# Mutational analysis of a minibinder against a DinB-like protein

The target is a DinB-like domain-containing protein from Shouchella, and the sequence used here may represent a single domain of it. Its binding site combines a helical surface rich in histidine and aromatic residues with adjoining loops and strands.

Target sequence: MHYHLHRQTEMEPRVNMLFSMVEENYERLRGLLEKVSEEELFYKGPGQAYNSIGQLLKHLAFVDLQWNYRIKEEPLPVELEKAYGPELDATGKLPAVESGSTIVDVLDAYDVVFQSFKETCKTLKDEELDKIIPYNDHTATIGWGIWHMADHSRYHQAHLVLMRKWFRQRQ

The starting design is a minibinder of 63 residues: MSYDFSNKDLEEAKAWLLENIDKITPVQIQNYVYQFYEQTGDTDHEELEALEEEILEAWEAAQ

Folding the sequences together gives this model.
Amino acid sequence: MHYHLHRQTEMEPRVNMLFSMVEENYERLRGLLEKVSEEELFYKGPGQAYNSIGQLLKHLAFVDLQWNYRIKEEPLPVELEKAYGPELDATGKLPAVESGSTIVDVLDAYDVVFQSFKETCKTLKDEELDKIIPYNDHTATIGWGIWHMADHSRYHQAHLVLMRKWFRQRQ
Amino acid sequence: MSYDFSNKDLEEAKAWLLENIDKITPVQIQNYVYQFYEQTGDTDHEELEALEEEILEAWEAAQ
């Protein structure tokens, strides 16, 4: 078995290294979700007390979308915030996925965000990675933000694995 | 209910979650631990997973 990070010839070297970490985790995420049925997409775990796979995927896409616009130093367009957001609903829970959605629908929406981020990275210069930008009540470098996108995906992949395990066990 | 974790350490976050254990649900516990991760920049995944597990176990015991 050979493990490697993909090289993007259209990106500068440091940008490519960080982008490839995000891309690796994005590909792992998609592989993790093979054969997710509509029932499993909406399953909320034991006692229906958890976030569904669909909710977690919508959340992952939204946080990546937010990072993409932070990196671009542009406001998040209202139509995109409505389509992908909010980060949490009024009760402090992940927002619901639209009834009738399939895994393909949810993954296609995320892929739009990922491809937009990839295009952003193609325009980014290595020296811009050290630029400081706002992040909540703190600051981060652009490079750290890109790394955080990969780390955040890994964080919720543990939840996705657990949800798939629980779903199989209920059968 | 909400809590600002941005200047809290792990023990302060744990204490607040345990203090409110009778008012929160499993999904809210996961969301609060996620908010701690996001608001503090804590990337120690073993520590975060242990926190989440401990609070979920406390919640189950309180039922």

All structures and binding outcomes described here are computational predictions, and none has been measured experimentally. Each mutant is made from, and compared with, the best design so far, called the parent. Mutations always refer to the binder.

## 1. p.Tyr34Gln

The mutant p.Tyr34Gln ranks lower than the starting design. In the parent, Tyr34 of helix 2 hydrogen-bonds to the target's His59, Glu87 and His152 and lies against His59, His152, Tyr155 and His156. With glutamine, the binder cannot be placed confidently. An amide can still form hydrogen bonds, but it lacks the reach and broad ring that this histidine-lined pocket probably needs.

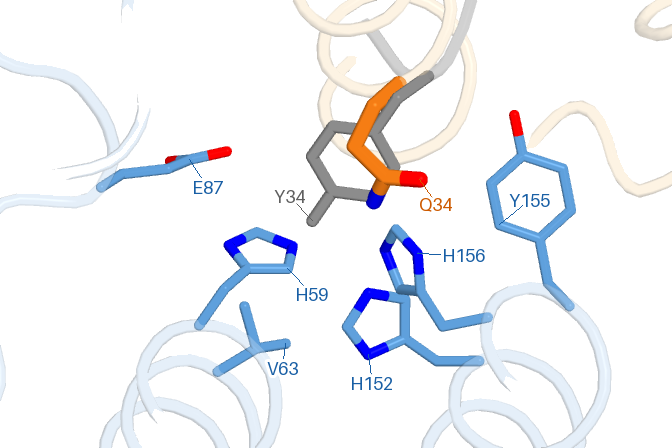
The p.Tyr34Gln mutation beside target His59, Glu87, His152 and Tyr155, with the old side chain in gray, the new one in orange and target residues in blue. Each close-up shows one of several predicted models, with close polar atoms joined by dashes; the description keeps to bonds found in a majority of the models.

## 2. p.Pro26Ala + p.Val27Met + p.Glu52Phe

Together, p.Pro26Ala + p.Val27Met + p.Glu52Phe are expected to reduce affinity. Pro26 and Val27, early in helix 2, normally rest on the target loop around Ala49 and Tyr50, while Glu52 in helix 3 hydrogen-bonds to target His159. No reliable complex emerges for the mutant. A poorer fit to the loop or the loss of a hydrogen-bond acceptor could be responsible, but the effects cannot be separated.

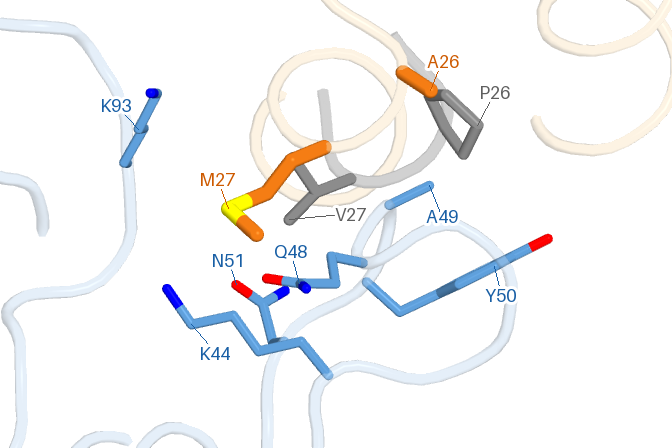
The p.Val27Met and p.Pro26Ala mutations near target Ala49, Tyr50, Asn51 and Lys93.

## 3. p.Leu56Glu

With p.Leu56Glu, the design ranks worse. The binder's Leu56, in helix 3, only grazes target Tyr50, yet its replacement leaves the binding mode uncertain. So slight a contact hardly explains the result, although a carboxylate may be a poor neighbour for the aromatic ring or for the binder's own nonpolar residues.

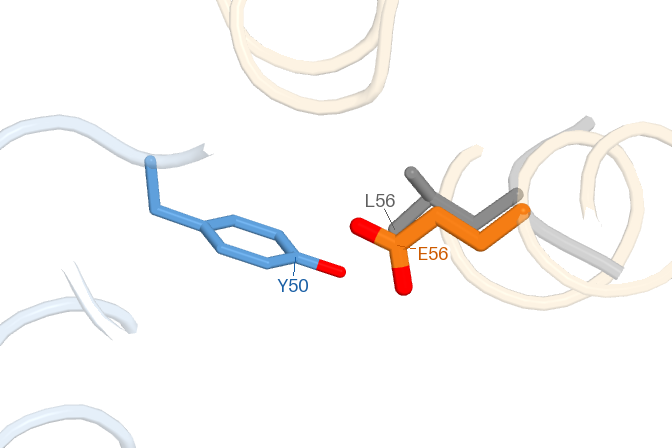
The p.Leu56Glu mutation beside target Tyr50.

## 4. p.Tyr34His + p.Gln35Ile + p.Gln39Ile

The helix 2 mutant p.Tyr34His + p.Gln35Ile + p.Gln39Ile ranks lower, and its position on the target is unresolved. In the parent, Gln35 brushes target Leu88 and the backbone of Gln39 hydrogen-bonds to His138. Histidine retains a ring at position 34 but is shorter than tyrosine and may not span the pocket. That would agree with mutant 1, though the β-branched isoleucines could also strain the helix.

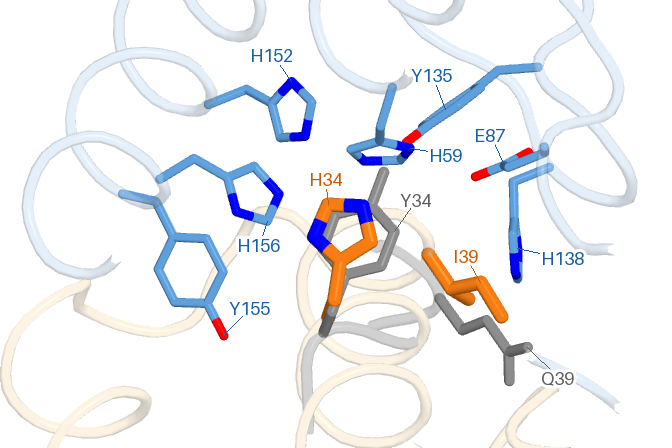
The p.Tyr34His and p.Gln39Ile mutations with target His59, Glu87, His138, His152 and Tyr155.

## 5. p.Glu52Asp

The mutation p.Glu52Asp is expected to reduce affinity. Glu52 hydrogen-bonds to target His159 in the parent, whereas the mutant yields no dependable arrangement of the two chains. Aspartate keeps the charge but is a methylene shorter, which suggests that reach matters here. Its weaker preference for helices may also contribute.

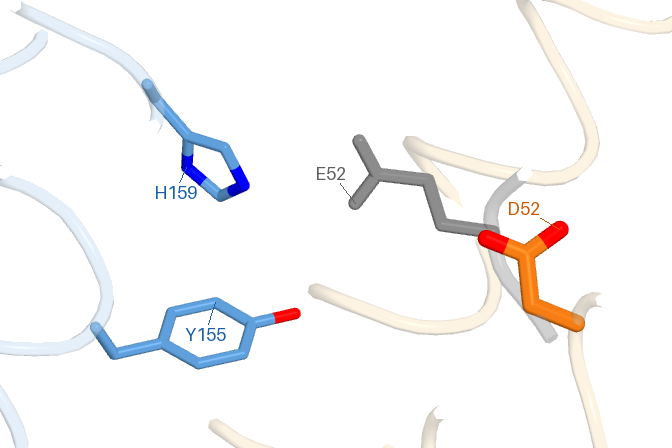
The p.Glu52Asp mutation near target Tyr155 and His159.

## 6. p.Thr25Glu + p.Glu49His + p.Leu56Tyr

The combination p.Thr25Glu + p.Glu49His + p.Leu56Tyr ranks higher and becomes the parent. Thr25, in the loop before helix 2, has no stable partner, but Glu25 forms a salt bridge with target Lys93. In helix 3, position 49 gives up its salt bridge to Arg154. The new histidine instead lies against the target's Tyr155, Ala158 and His159, hydrogen-bonding to His159 and to the Tyr155 backbone. Tyr56 packs against target Tyr50, which leucine scarcely reaches.

The neighbouring contacts also shift. Binder Pro26 and Gln30 leave Tyr50, Gln30 engages Asn51 and His159, Gln28 bonds to the Thr91 backbone, and Tyr34 loses its hydrogen bond to His152. Added ring packing and charge pairing plausibly outweigh the losses, but no single mutation can take the credit.

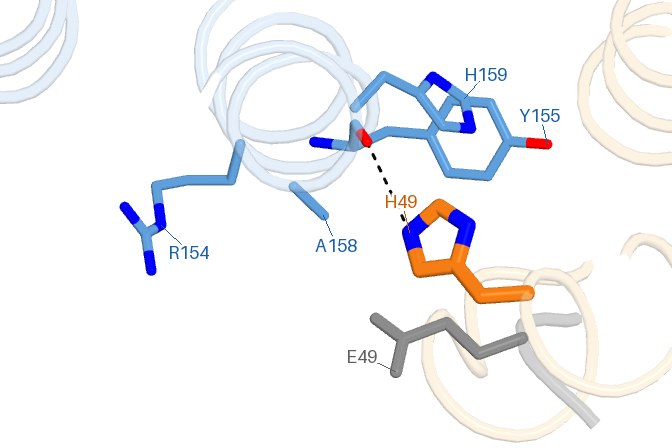
The p.Glu49His mutation with target Arg154, Tyr155, Ala158 and His159.

## 7. p.Asn31Leu

Against the new parent, p.Asn31Leu ranks worse. Asn31 in helix 2 touches target Leu88 and hydrogen-bonds to Asn51 and the Gly92 backbone. Leucine cannot make these bonds and settles against Leu94 instead. Binder residues 25, 27 and 28 gain loop contacts, but Tyr34 loses His59 and Glu87, and Tyr37 loses His148. The amide therefore appears to hold the helix in a position that suits both tyrosines.

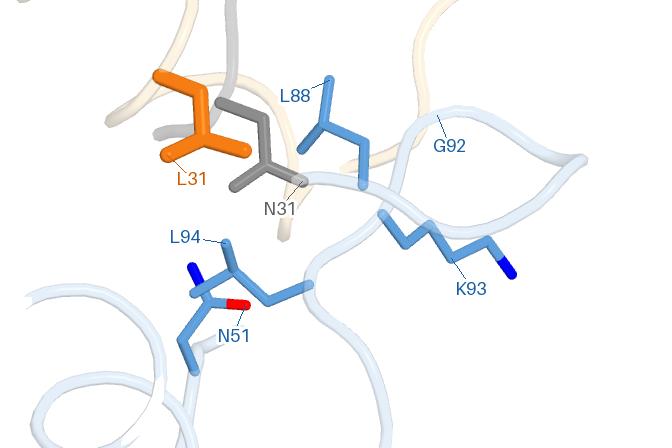
The p.Asn31Leu mutation among target Asn51, Leu88, Gly92, Lys93 and Leu94.

## 8. p.Tyr37Arg

The mutant p.Tyr37Arg ranks about level with the parent, which is retained. Tyr37 in helix 2 packs against the target's His148, His152 and Tyr155 and hydrogen-bonds to Asp151 and the His152 backbone. Arginine keeps the Tyr155 contact and forms a salt bridge with Asp151, while binder Tyr34 loses its packing on Tyr155. Charge pairing seems to compensate for the reduced aromatic contact.

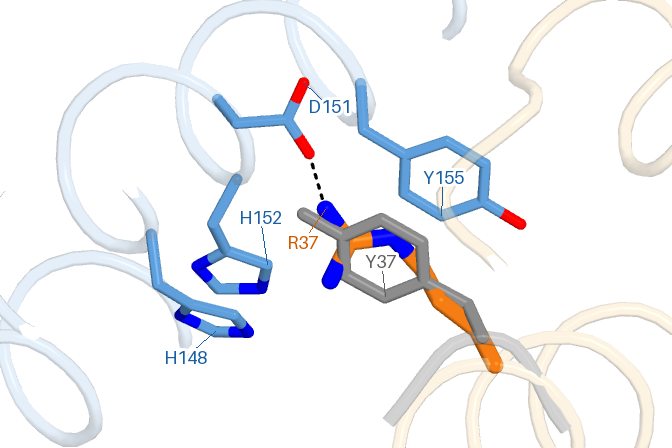
The p.Tyr37Arg mutation with target His148, Asp151, His152 and Tyr155.

## 9. p.His45Met

The mutation p.His45Met is expected to reduce affinity sharply. His45 in helix 3 hydrogen-bonds to target Asp151 and fits against Asp151, Arg154 and Tyr155. With methionine, no convincing complex is predicted. A flexible thioether offers neither a hydrogen-bond donor for the carboxylate nor a flat ring, and the site probably depends on one or both.

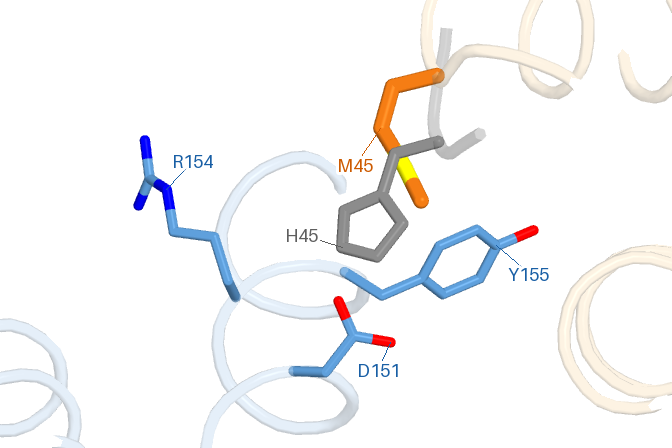
The p.His45Met mutation beside target Asp151, Arg154 and Tyr155.

## 10. p.Glu38Arg

The charge reversal p.Glu38Arg leaves the ranking essentially unchanged and is not carried forward. Glu38 in helix 2 hydrogen-bonds to target Tyr135 and His148. Arginine finds other partners, forming a salt bridge with Glu87 and a hydrogen bond to Asn136. This mixed polar surface apparently accommodates a long side chain of either charge.

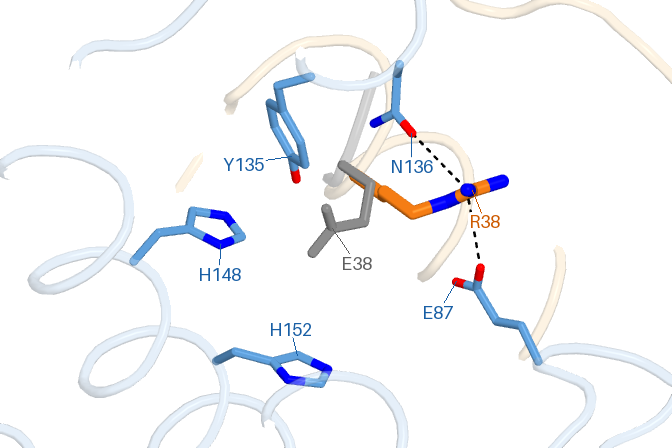
The p.Glu38Arg mutation with target Glu87, Tyr135, Asn136 and His148.

## 11. p.Glu25Tyr

With p.Glu25Tyr, the design ranks lower. The salt bridge to target Lys93 gives way to a glancing contact, and binder Asn31 no longer packs against Leu88. This supports a useful role for the negative charge introduced in mutant 6, although the comparison is with tyrosine and not with the original threonine.

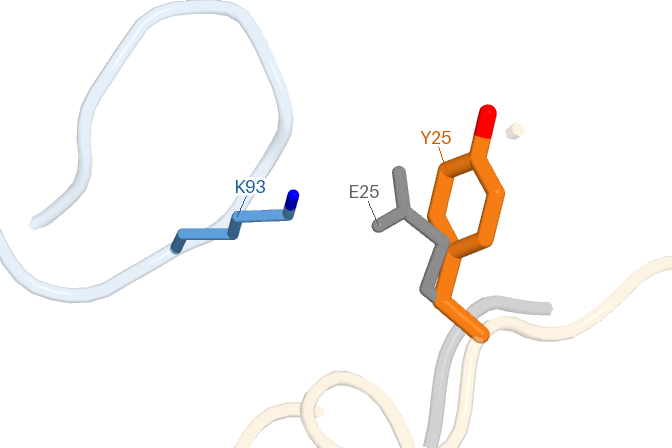
The p.Glu25Tyr mutation beside target Lys93.

## 12. p.Val27Ile + p.Gln30Glu + p.Tyr37Arg

The mutant p.Val27Ile + p.Gln30Glu + p.Tyr37Arg ranks worse. Ile27 keeps most of valine's loop contacts but loses target Asn51. Glu30 still engages Asn51 and His159, as glutamine does, and Arg37 again pairs with Asp151. Elsewhere, binder Tyr34 loses its packing on Tyr155 and His49 its hydrogen bond to His159. Since p.Tyr37Arg alone is neutral, the cost probably comes from the added bulk at 27, the new charge at 30, or the combination.

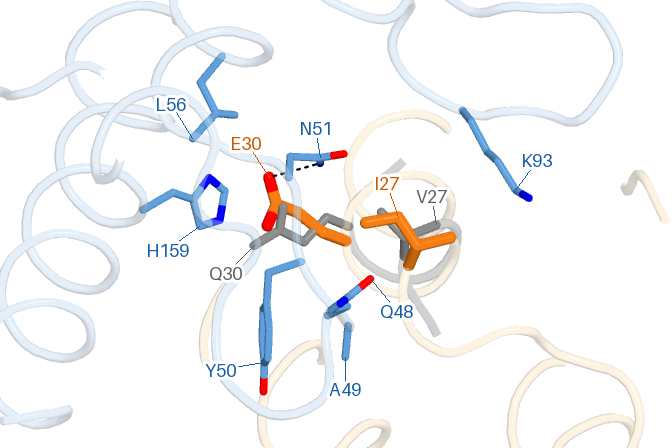
The p.Val27Ile and p.Gln30Glu mutations near target Ala49, Tyr50, Asn51, Lys93 and His159.

## 13. p.Val27Ala

The mutation p.Val27Ala is expected to leave affinity much the same, so the parent stands. Val27 sits against the target's Ala49, Tyr50, Asn51 and Lys93, with a main-chain hydrogen bond to Ala49. Alanine keeps only the Lys93 contact, and binder Gln28 now also packs there. Valine's many contacts thus seem to contribute less than their extent suggests.

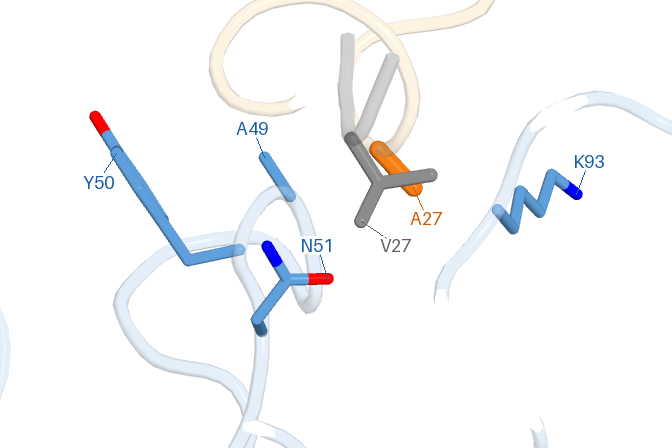
The p.Val27Ala mutation with target Ala49, Tyr50, Asn51 and Lys93.

## 14. p.Thr43Ser

The mutant p.Thr43Ser ranks better and becomes the parent. In the loop between helices 2 and 3, Thr43 touches target Trp147 and Asp151, whereas serine touches only Trp147. No new contact explains the gain. Removing the methyl group may relieve crowding near Asp151 or let the loop settle more easily.

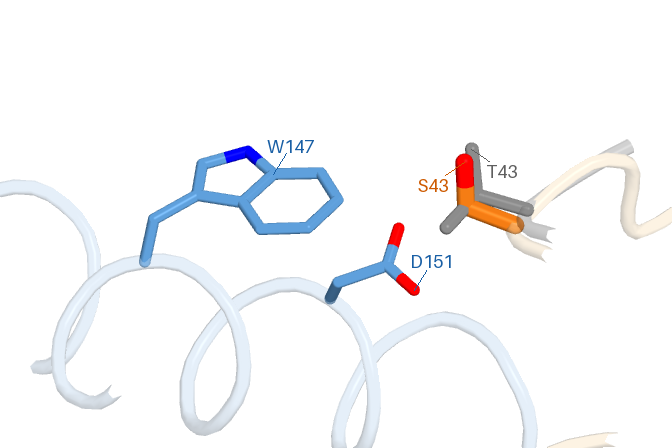
The p.Thr43Ser mutation beside target Trp147 and Asp151.

## 15. p.Tyr32Lys

The mutation p.Tyr32Lys is expected to enhance affinity greatly and is carried forward. Neither residue at this helix 2 position makes a lasting contact with the target. Binder Val27 gains packing against Asn51, while His49 and Glu52 lose hydrogen bonds to His159 and Tyr155, respectively. These shifts do not account for so large an effect. Lysine may instead favor the binder's own fold, since it suits helices and adds positive charge to an acidic protein.

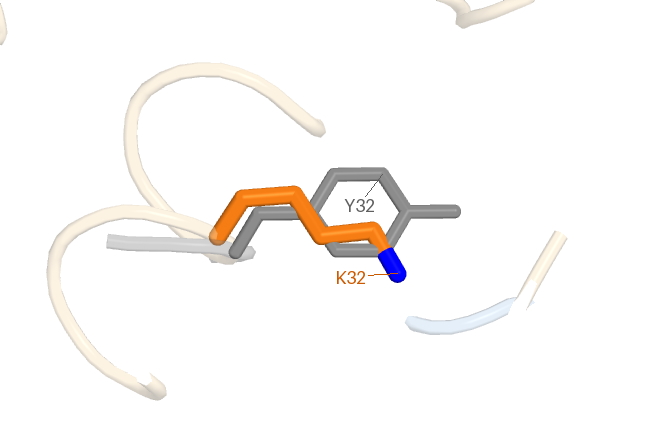
The p.Tyr32Lys mutation, with no target residue close enough to be drawn.

## 16. p.Asn7Gly

With p.Asn7Gly, the design ranks about the same, and the parent is kept. Neither asparagine nor glycine at this loop position holds any steady contact with the target, so removing the side chain probably costs the interface nothing.

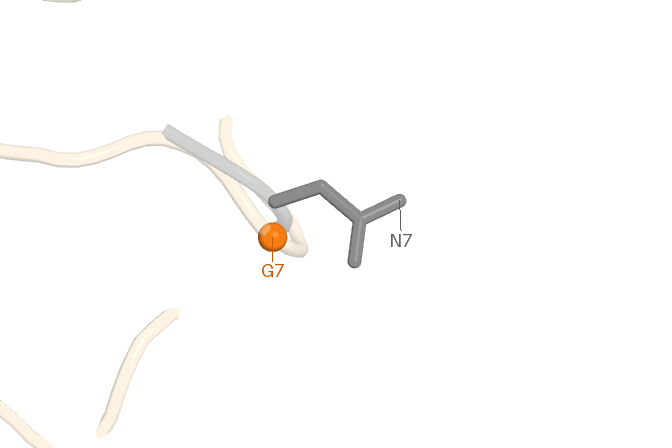
The p.Asn7Gly mutation, with no target residue near enough to appear.

## 17. p.Pro26Leu + p.Glu38Gln + p.His45Lys

The mutant p.Pro26Leu + p.Glu38Gln + p.His45Lys ranks far lower and has no well-defined binding mode. In the parent, Pro26 rests on target Ala49, Glu38 bonds to Tyr135 and His148, and His45 sits against Asp151, Arg154 and Tyr155. Position 38 tolerates arginine, whereas methionine at 45 is very costly, making the loss of His45 the leading suspect. Lysine could pair with Asp151, but it lacks the ring and may be repelled by Arg154. The other mutations cannot be excluded.

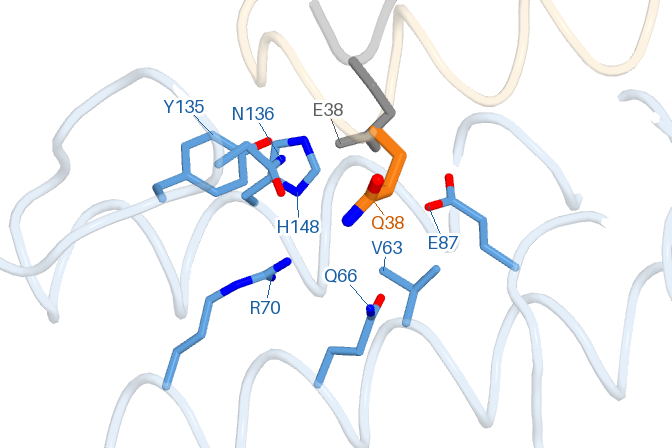
The p.Glu38Gln mutation near target Glu87, Tyr135, Asn136 and His148.

## The best design and the requirements of the site

The best design is mutant 15, which carries p.Thr25Glu + p.Tyr32Lys + p.Thr43Ser + p.Glu49His + p.Leu56Tyr. It ranks far higher than the starting design, and its interface is predicted with confidence.

Final sequence: MSYDFSNKDLEEAKAWLLENIDKIEPVQIQNKVYQFYEQTGDSDHEELHALEEEIYEAWEAAQ

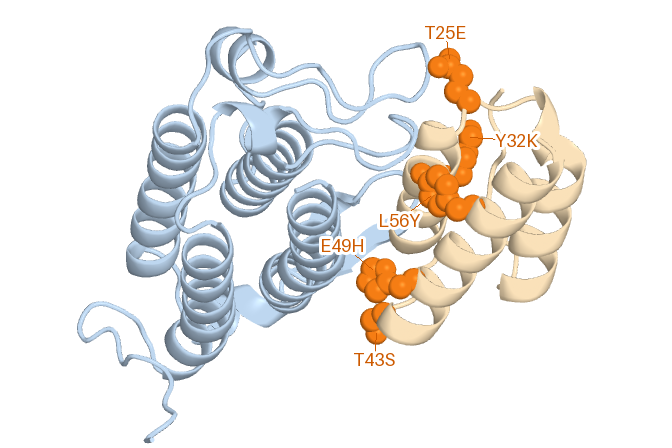
The final complex, with the target in pale blue, the binder in pale orange and side chains that differ from the start as orange spheres.

The predictions favor an interface carried by helices 2 and 3 of the binder, with rings that both pack and hydrogen-bond: Tyr34 against the target's His59, Glu87 and Tyr155, and His45 against Asp151, Arg154 and Tyr155. Around them, they favor an amide at 31 for target Asn51 and Gly92, a full-length glutamate at 52 for His159, and an acid at 25 for Lys93. Binder His49 and Tyr56 extend the ring packing, though their benefit is seen only in combination with Glu25. A small serine is preferred at 43, as is lysine over tyrosine at 32, outside the interface.

Positions 27, 37 and 38 are more permissive, with alanine tolerated at 27 and arginine at 37 or 38, each on its own. The predictions argue against removing the ring at 34 or 45, replacing the amide at 31 with leucine, shortening the acid at 52, exchanging the acid at 25 for tyrosine, or placing glutamate at 56.